Student: The target is a death-on-curing family toxin from a type II toxin-antitoxin system of Alphaproteobacteria: MPWPRPSLRSRRWTKQPRSIERHSNGLPSGRRHYRLTLKDALSAHKRAISFGGRDGVPNLALVQSAIARPYNGYYRGIAWKAAALVESMASNHGFTDGNKRTTLILLHTFLQRSGYKLVAVPGDLSLQEAVENMILDVVNRRMDFGQLIDWLKARVVASP

The starting design is a 63-residue minibinder: QEEEVEINDDFFEKLQKNFKKFKKKVKKAGGGPSRATKKKILAEISKNLPPQLVFFLYFFIFL

Predicted starting complex, target first:
């Protein structure tokens, strides 16, 4: 089930810090957020199932919808866009198999090409276990969208 | 990208090679492998692997 979109008014009330050269998470302004393409998603999926899994016939409309959602005007910050991507990929099931692995690959690609990376925080056993649990929690509806945003805000940092 | 390896075809070839090595060791362990057994085998394979490769290998094993 997809998360409800915030209203235009809610967007204003959750607005990023004032228009300065920095994002609300303190990272330098001027980093353009990479826009994932259908080619990126199909390539990531091919890689995700190369270790086992059925290719099937993808629902291209659902795949395109999922990767486009970060750019629908409601998600300005990097963590907000990453959250939208993860939630959309988890709920849309555009591929027959490999959706979780595809989600990971696309999240990594989106962050890396946008100039960011994930780091572990105090309390994490390891970054890989934290990411595994986050994806499973989103898929199994144990983590809501606000919690997902907070999870990402804590762990997404600018690459040097 | 000094500390982060570029995620390209070469990276995924190395990932696939190590995943096959993992599967082979799991078969040698016998009986359906537990999560703890898989983690032990992953640790053995990962001793000399770059951290980002270990990260993705972990993910492909457990997701």

Where do they meet?

Tutor: On a mostly helical site. The binder's helix 3 lies against target L104, I105, H108 and V131, helix 1 meets target R47 and F51, and helix 2 reaches target E129 and E132. All structures and binding outcomes here are computer predictions, not measurements.

Student: Binder E4, in the opening loop, grazes target Q112, K117 and S159. After E4L, is binding more or less avid?

Tutor: Apparently neither; predicted binding is unchanged. Leucine packs on target Q112, and the backbone of binder I7 gains a hydrogen bond to target R47, without evident benefit. The starting sequence remains our working design.

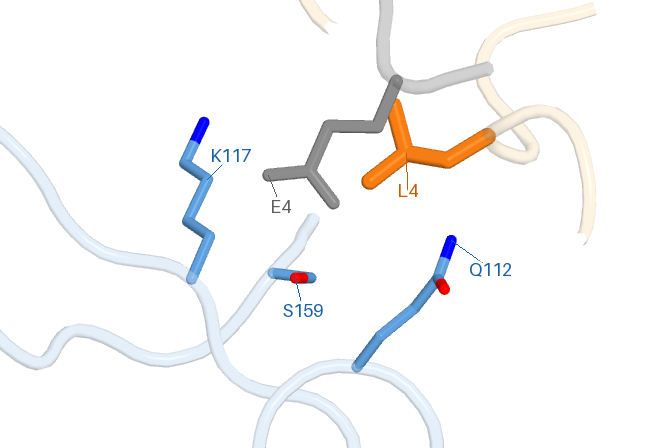
E4L beside target Q112, K117 and S159, with the old side chain gray, the new one orange and target residues blue. The close-ups each come from a single predicted structure, whose polar contacts are dashed; the text counts only contacts that most of the models share.

Student: In helix 3, F59 packs on target R101, L104, V131 and I135, while F62 brushes target E132. Is F59E/F62P better, worse or equivalent?

Tutor: Far worse, by prediction. E59 hydrogen-bonds to target Q128 but sits near the like charge of E132, P62 has no steady contact, and the salt bridges to target E129 and E132 vanish. An acid in a greasy patch and a proline in a helix could each be responsible.

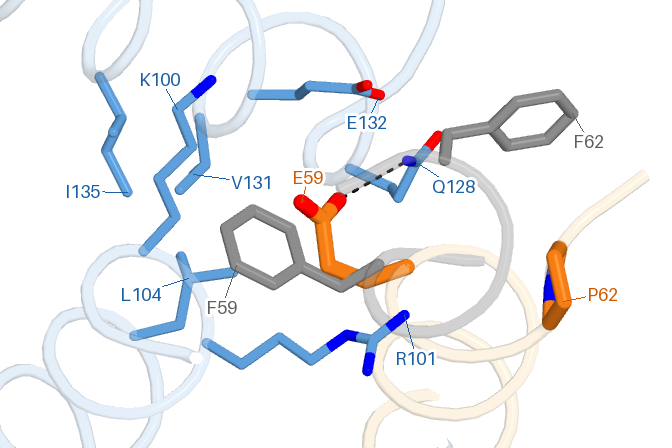
F59E/F62P with target R101, L104, Q128, V131, E132 and I135.

Student: D9 in helix 1 forms a salt bridge with target R47, and Q52 in helix 3 packs on and hydrogen-bonds to target H108. Would D9E/Q52M bind any differently?

Tutor: Essentially no differently, in the model. Glutamate keeps the bridge, and methionine keeps the packing without the hydrogen bond, which suggests that bond is dispensable here. Neither substitution is kept.

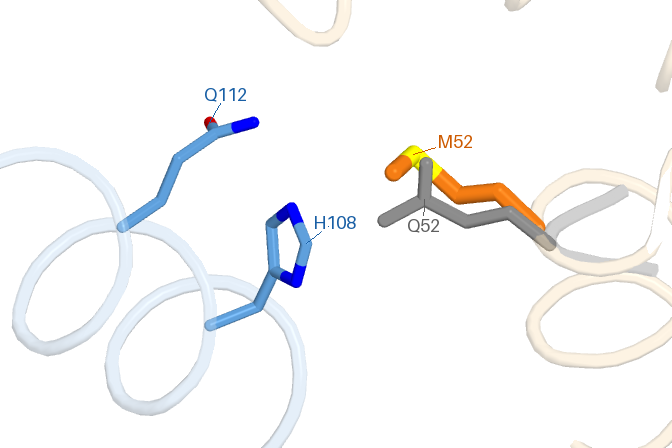
Q52M near target H108 and Q112.

Student: F56, in helix 3, rests on target L104, I105 and H108. Would you call F56M a stronger or weaker binder?

Tutor: Weaker, as predicted. Methionine retains only L104. The broad ring probably spans these three residues in a way that a slim, flexible chain cannot.

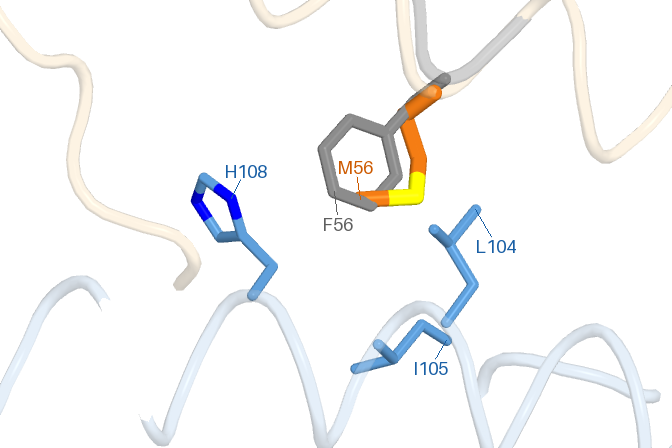
F56M against target L104, I105 and H108.

Student: Loop residue I7 packs on target H108, and K39 in helix 2 pairs with target E129. Would you expect I7L/K39L to help engagement?

Tutor: Yes, it should help, and this mutant becomes the working design. L7 packs on target I105 as well as H108, and its backbone hydrogen-bonds to target R47. L39 gives up the salt bridge and has no steady contact. Leucine's shape may fit position 7 better, but neither substitution can be credited alone.

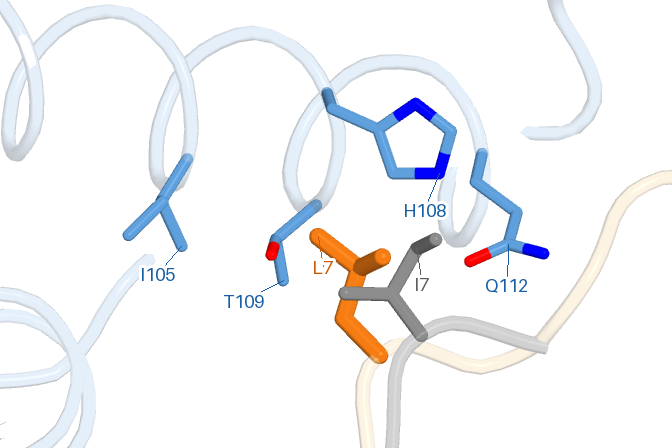
I7L among target I105, H108, T109 and Q112.

Student: Loop residue V5 makes a backbone hydrogen bond to target Q112. Q16, in helix 1, packs on target F51 and hydrogen-bonds to the backbone of target S50. Is V5M/Q16K worth pursuing?

Tutor: Not for binding, which is predicted to stay level. M5 keeps the backbone bond, and K16 still lies against F51, though the bond to S50 goes. Lysine's hydrocarbon stem seems an adequate replacement. We keep neither.

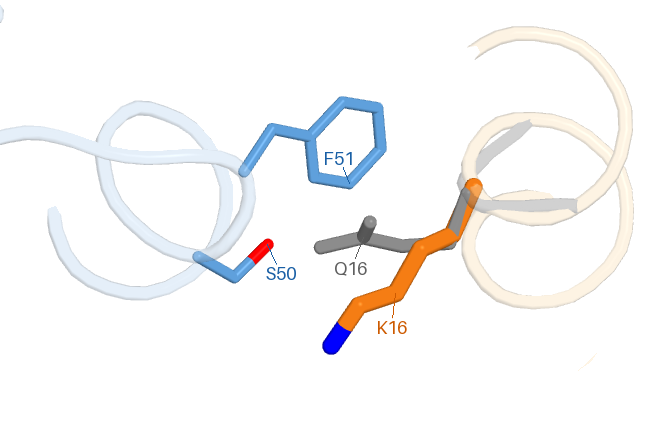
Q16K beside target S50 and F51.

Student: And V5M alone, at that same contact with target Q112: more or less avid?

Tutor: Apparently neither, so valine stays. The modelled hydrogen bond persists, as suits a contact made by the main chain.

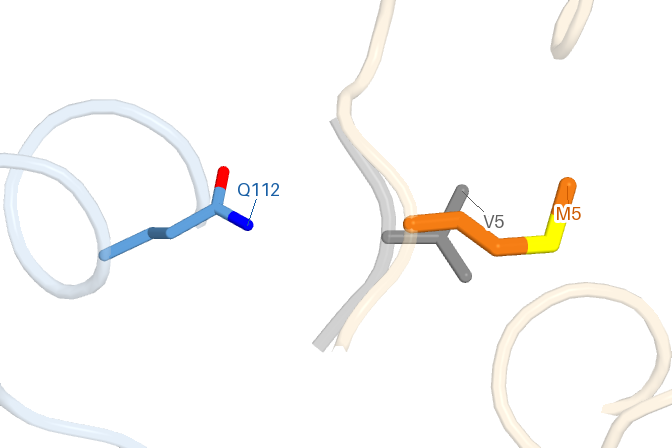
V5M next to target Q112.

Student: The binder's terminal L63 packs on target K100, E132, I135 and L136. How do you rate L63K?

Tutor: A far worse binder, by prediction. Lysine only skims target K100, R101, E132 and L136. The likely cost is lost hydrophobic packing on I135 and L136, perhaps compounded by a positive charge near K100 and R101.

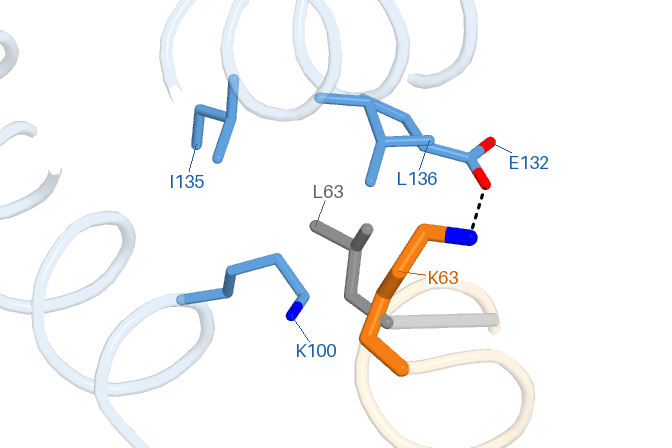
L63K with target K100, E132, I135 and L136.

Student: In the working design, E4 lightly touches target H108, Q112 and K117. Would E4D make a difference?

Tutor: Essentially none is predicted, and E4 stays. The shorter acid just grazes target Q112, and there was probably little to lose.

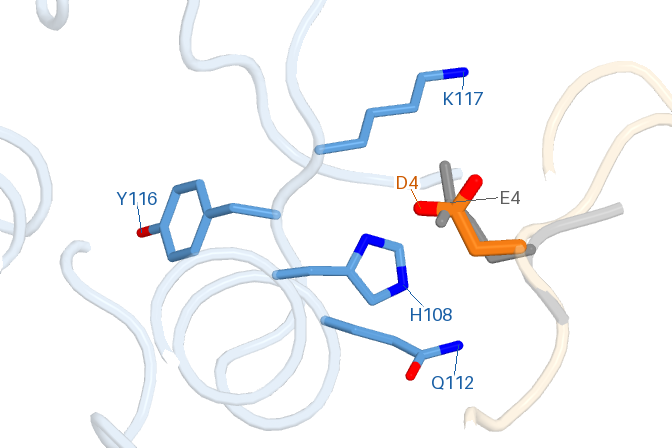
E4D near target H108, Q112, Y116 and K117.

Student: R35, in helix 2, forms a salt bridge with target E132. Is R35P stronger or weaker?

Tutor: Weaker, in the model. Proline makes no steady target contact, and binder L63 loses its packing on target I135. The missing charge pair is a plausible cause, though proline could also disturb the helix.

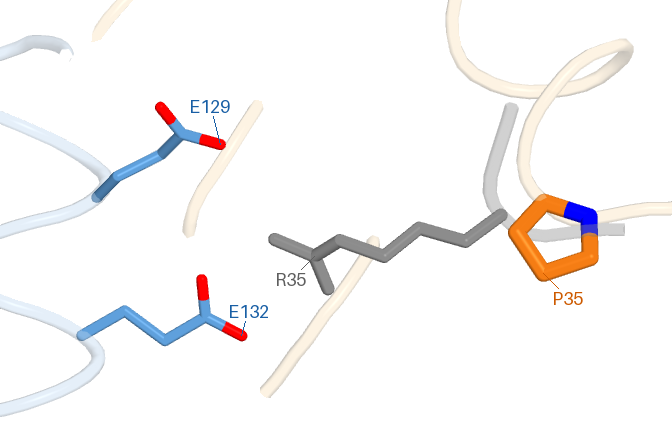
R35P opposite target E129 and E132.

Student: L7 packs on target I105 and H108 and bonds through its backbone to target R47, while Q52 hydrogen-bonds to H108. Should L7F/Q52S help?

Tutor: No, it is expected to hinder engagement. F7 keeps both packing partners but loses the backbone bond, and S52 has no steady contact. Since methionine was tolerated at 52, serine may be too short to reach H108. The ring at 7 could also fit poorly, and this pair cannot separate the two.

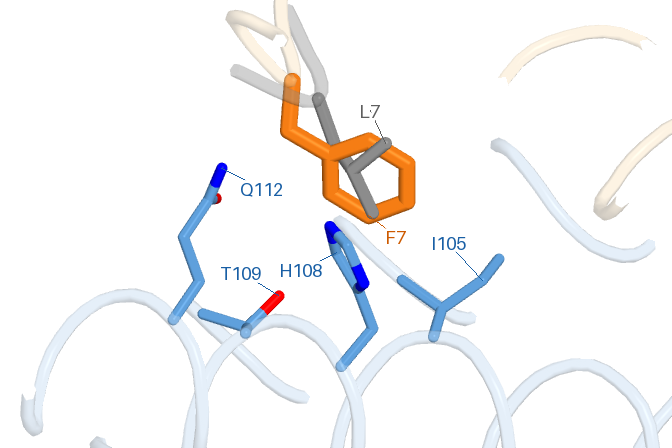
L7F among target I105, H108, T109 and Q112.

Student: Neither D10 in helix 1 nor V54 in helix 3 steadily touches the target. Is D10E/V54K worth pursuing?

Tutor: Not for binding; the prediction is unchanged, so we leave it. Neither new side chain makes steady contact, which probably explains why even an added charge is tolerated.

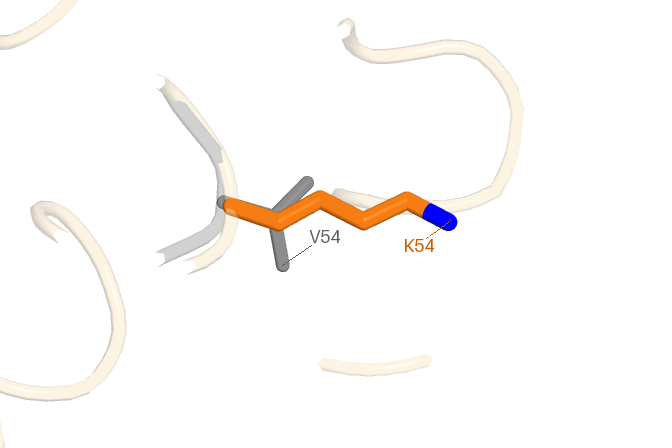
V54K, with no target residue close enough to be drawn.

Student: F59 now packs on target L104, Q128, V131 and E132. After F59L, is binding more or less avid?

Tutor: More avid, the prediction suggests, and F59L joins the working design. Leucine keeps the same partners. Binder F60 and L63 gain packing on target L104, and binder F62 on target E132, although F56 loses target I105 and F60 loses target A48. A smaller side chain that is still hydrophobic may let its neighbors settle closer.

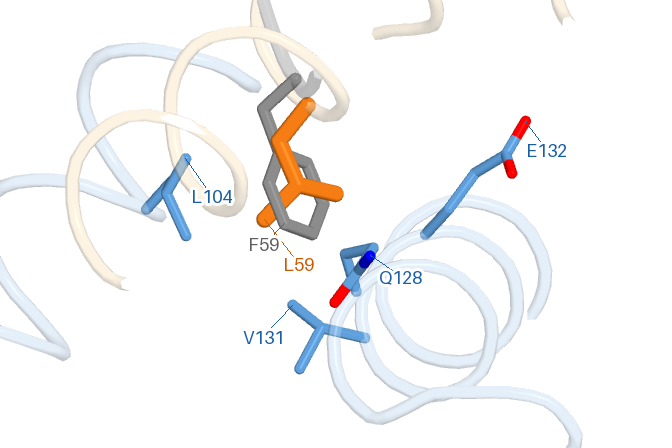
F59L against target L104, Q128, V131 and E132.

Student: F19, in helix 1, rests on target F51. Y58, in helix 3, packs on target Q128, E129 and E132 and hydrogen-bonds to E132. How does F19L/Y58L compare?

Tutor: It is a worse binder, as computed. L19 still touches F51, but L58 keeps only Q128. Losing tyrosine's reach and hydroxyl looks the likelier cause, yet binder F12 also slips off target F51, so position 19 may share the blame.

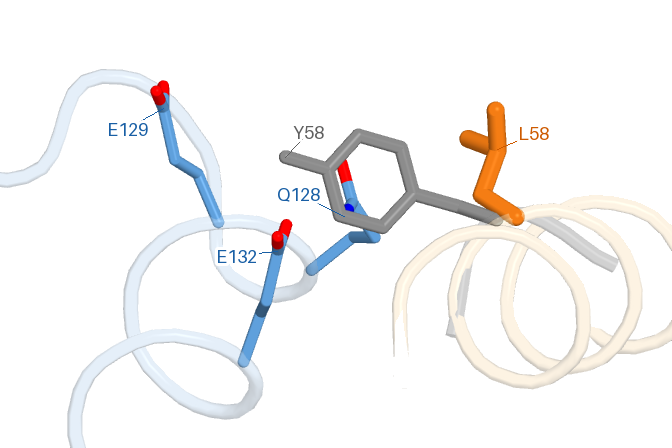
Y58L beside target Q128, E129 and E132.

Student: E4 still skims target H108, Q112 and K117, and its loop neighbor E6 forms a salt bridge with target R113. Would E4W/E6Q bind differently?

Tutor: Essentially no differently, by prediction, so neither is kept. Tryptophan packs on H108, while Q6 merely brushes target Q112 and R113, and binder L7 loses its backbone bond to target R47. These contacts may be minor, or the gain may offset the losses.

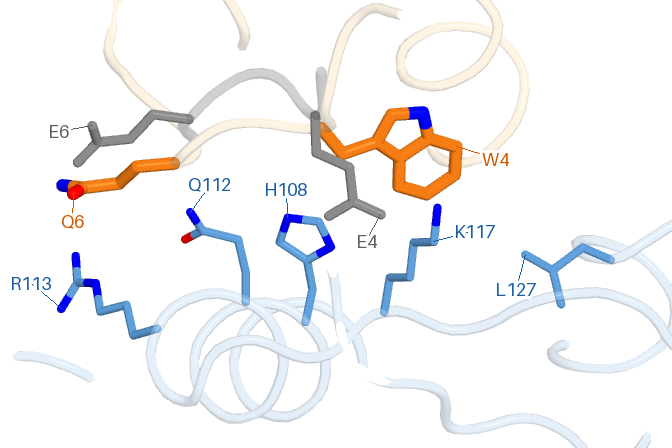
E4W/E6Q near target H108, Q112, R113 and K117.

Student: Q16 has its hydrogen bond to target S50 and its packing on target F51. Is Q16I stronger or weaker?

Tutor: Neither; modelled binding is comparable, and Q16 stays. Isoleucine packs on both residues without the hydrogen bond. As with lysine, covering F51 seems to be enough.

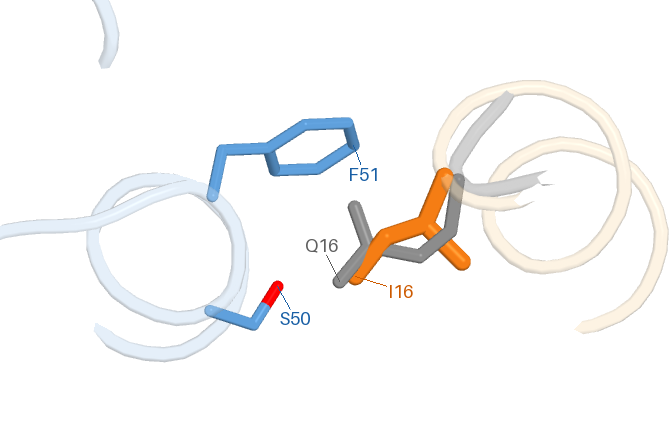
Q16I beside target S50 and F51.

Student: V54 now just grazes target Q128. Would you expect V54L to help?

Tutor: No, predicted engagement is unaffected, and it is not adopted. Leucine also only grazes Q128, so this position seems to lie at the margin of the site.

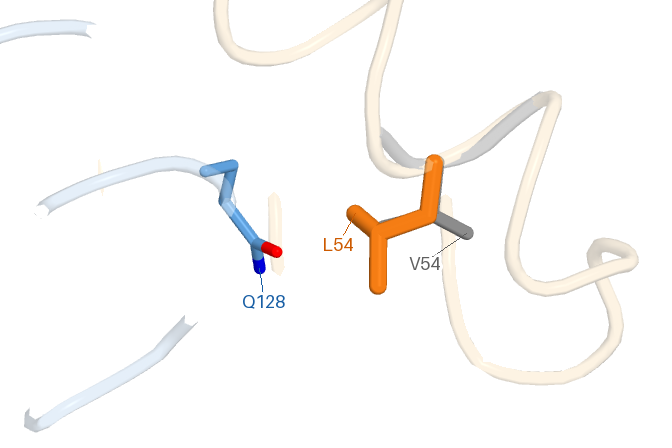
V54L near target Q128.

Student: Which design comes out best overall?

Tutor: The one carrying I7L/K39L/F59L, which has a confidently modelled interface and is predicted to bind far better than the start: QEEEVELNDDFFEKLQKNFKKFKKKVKKAGGGPSRATKLKILAEISKNLPPQLVFFLYLFIFL

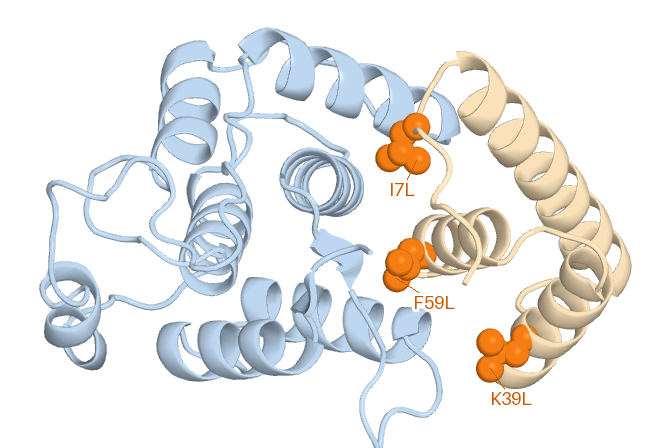
The whole final complex, with the target pale blue, the binder pale orange and side chains that differ from the start as orange spheres.

Student: So what does this target want from a binder?

Tutor: The predictions favor a hydrophobic face along helix 3 and the binder's tip: phenylalanine at 56 against target L104 and H108, leucine rather than phenylalanine at 59 by target V131, and leucine at 63 against target I135 and L136. Binder F55 and F60 also pack on target L104, and F12 and L15 cover target F51, though none of these was varied.

Around that core, they favor R35 paired with target E132. On the evidence of paired substitutions only, they also favor Y58 bonded to E132, F19 on target F51, leucine at 7 and a side chain at 52 long enough to reach target H108. The salt bridge from position 39 appears expendable, and positions 4, 5, 10, 16 and 54 tolerate the changes tried.

They argue against charge in the hydrophobic patch, most clearly lysine at 63, against methionine at 56, and against proline at 35 and possibly 62. Extra contacts at the edge bring little predicted gain, so attend first to how the core fits.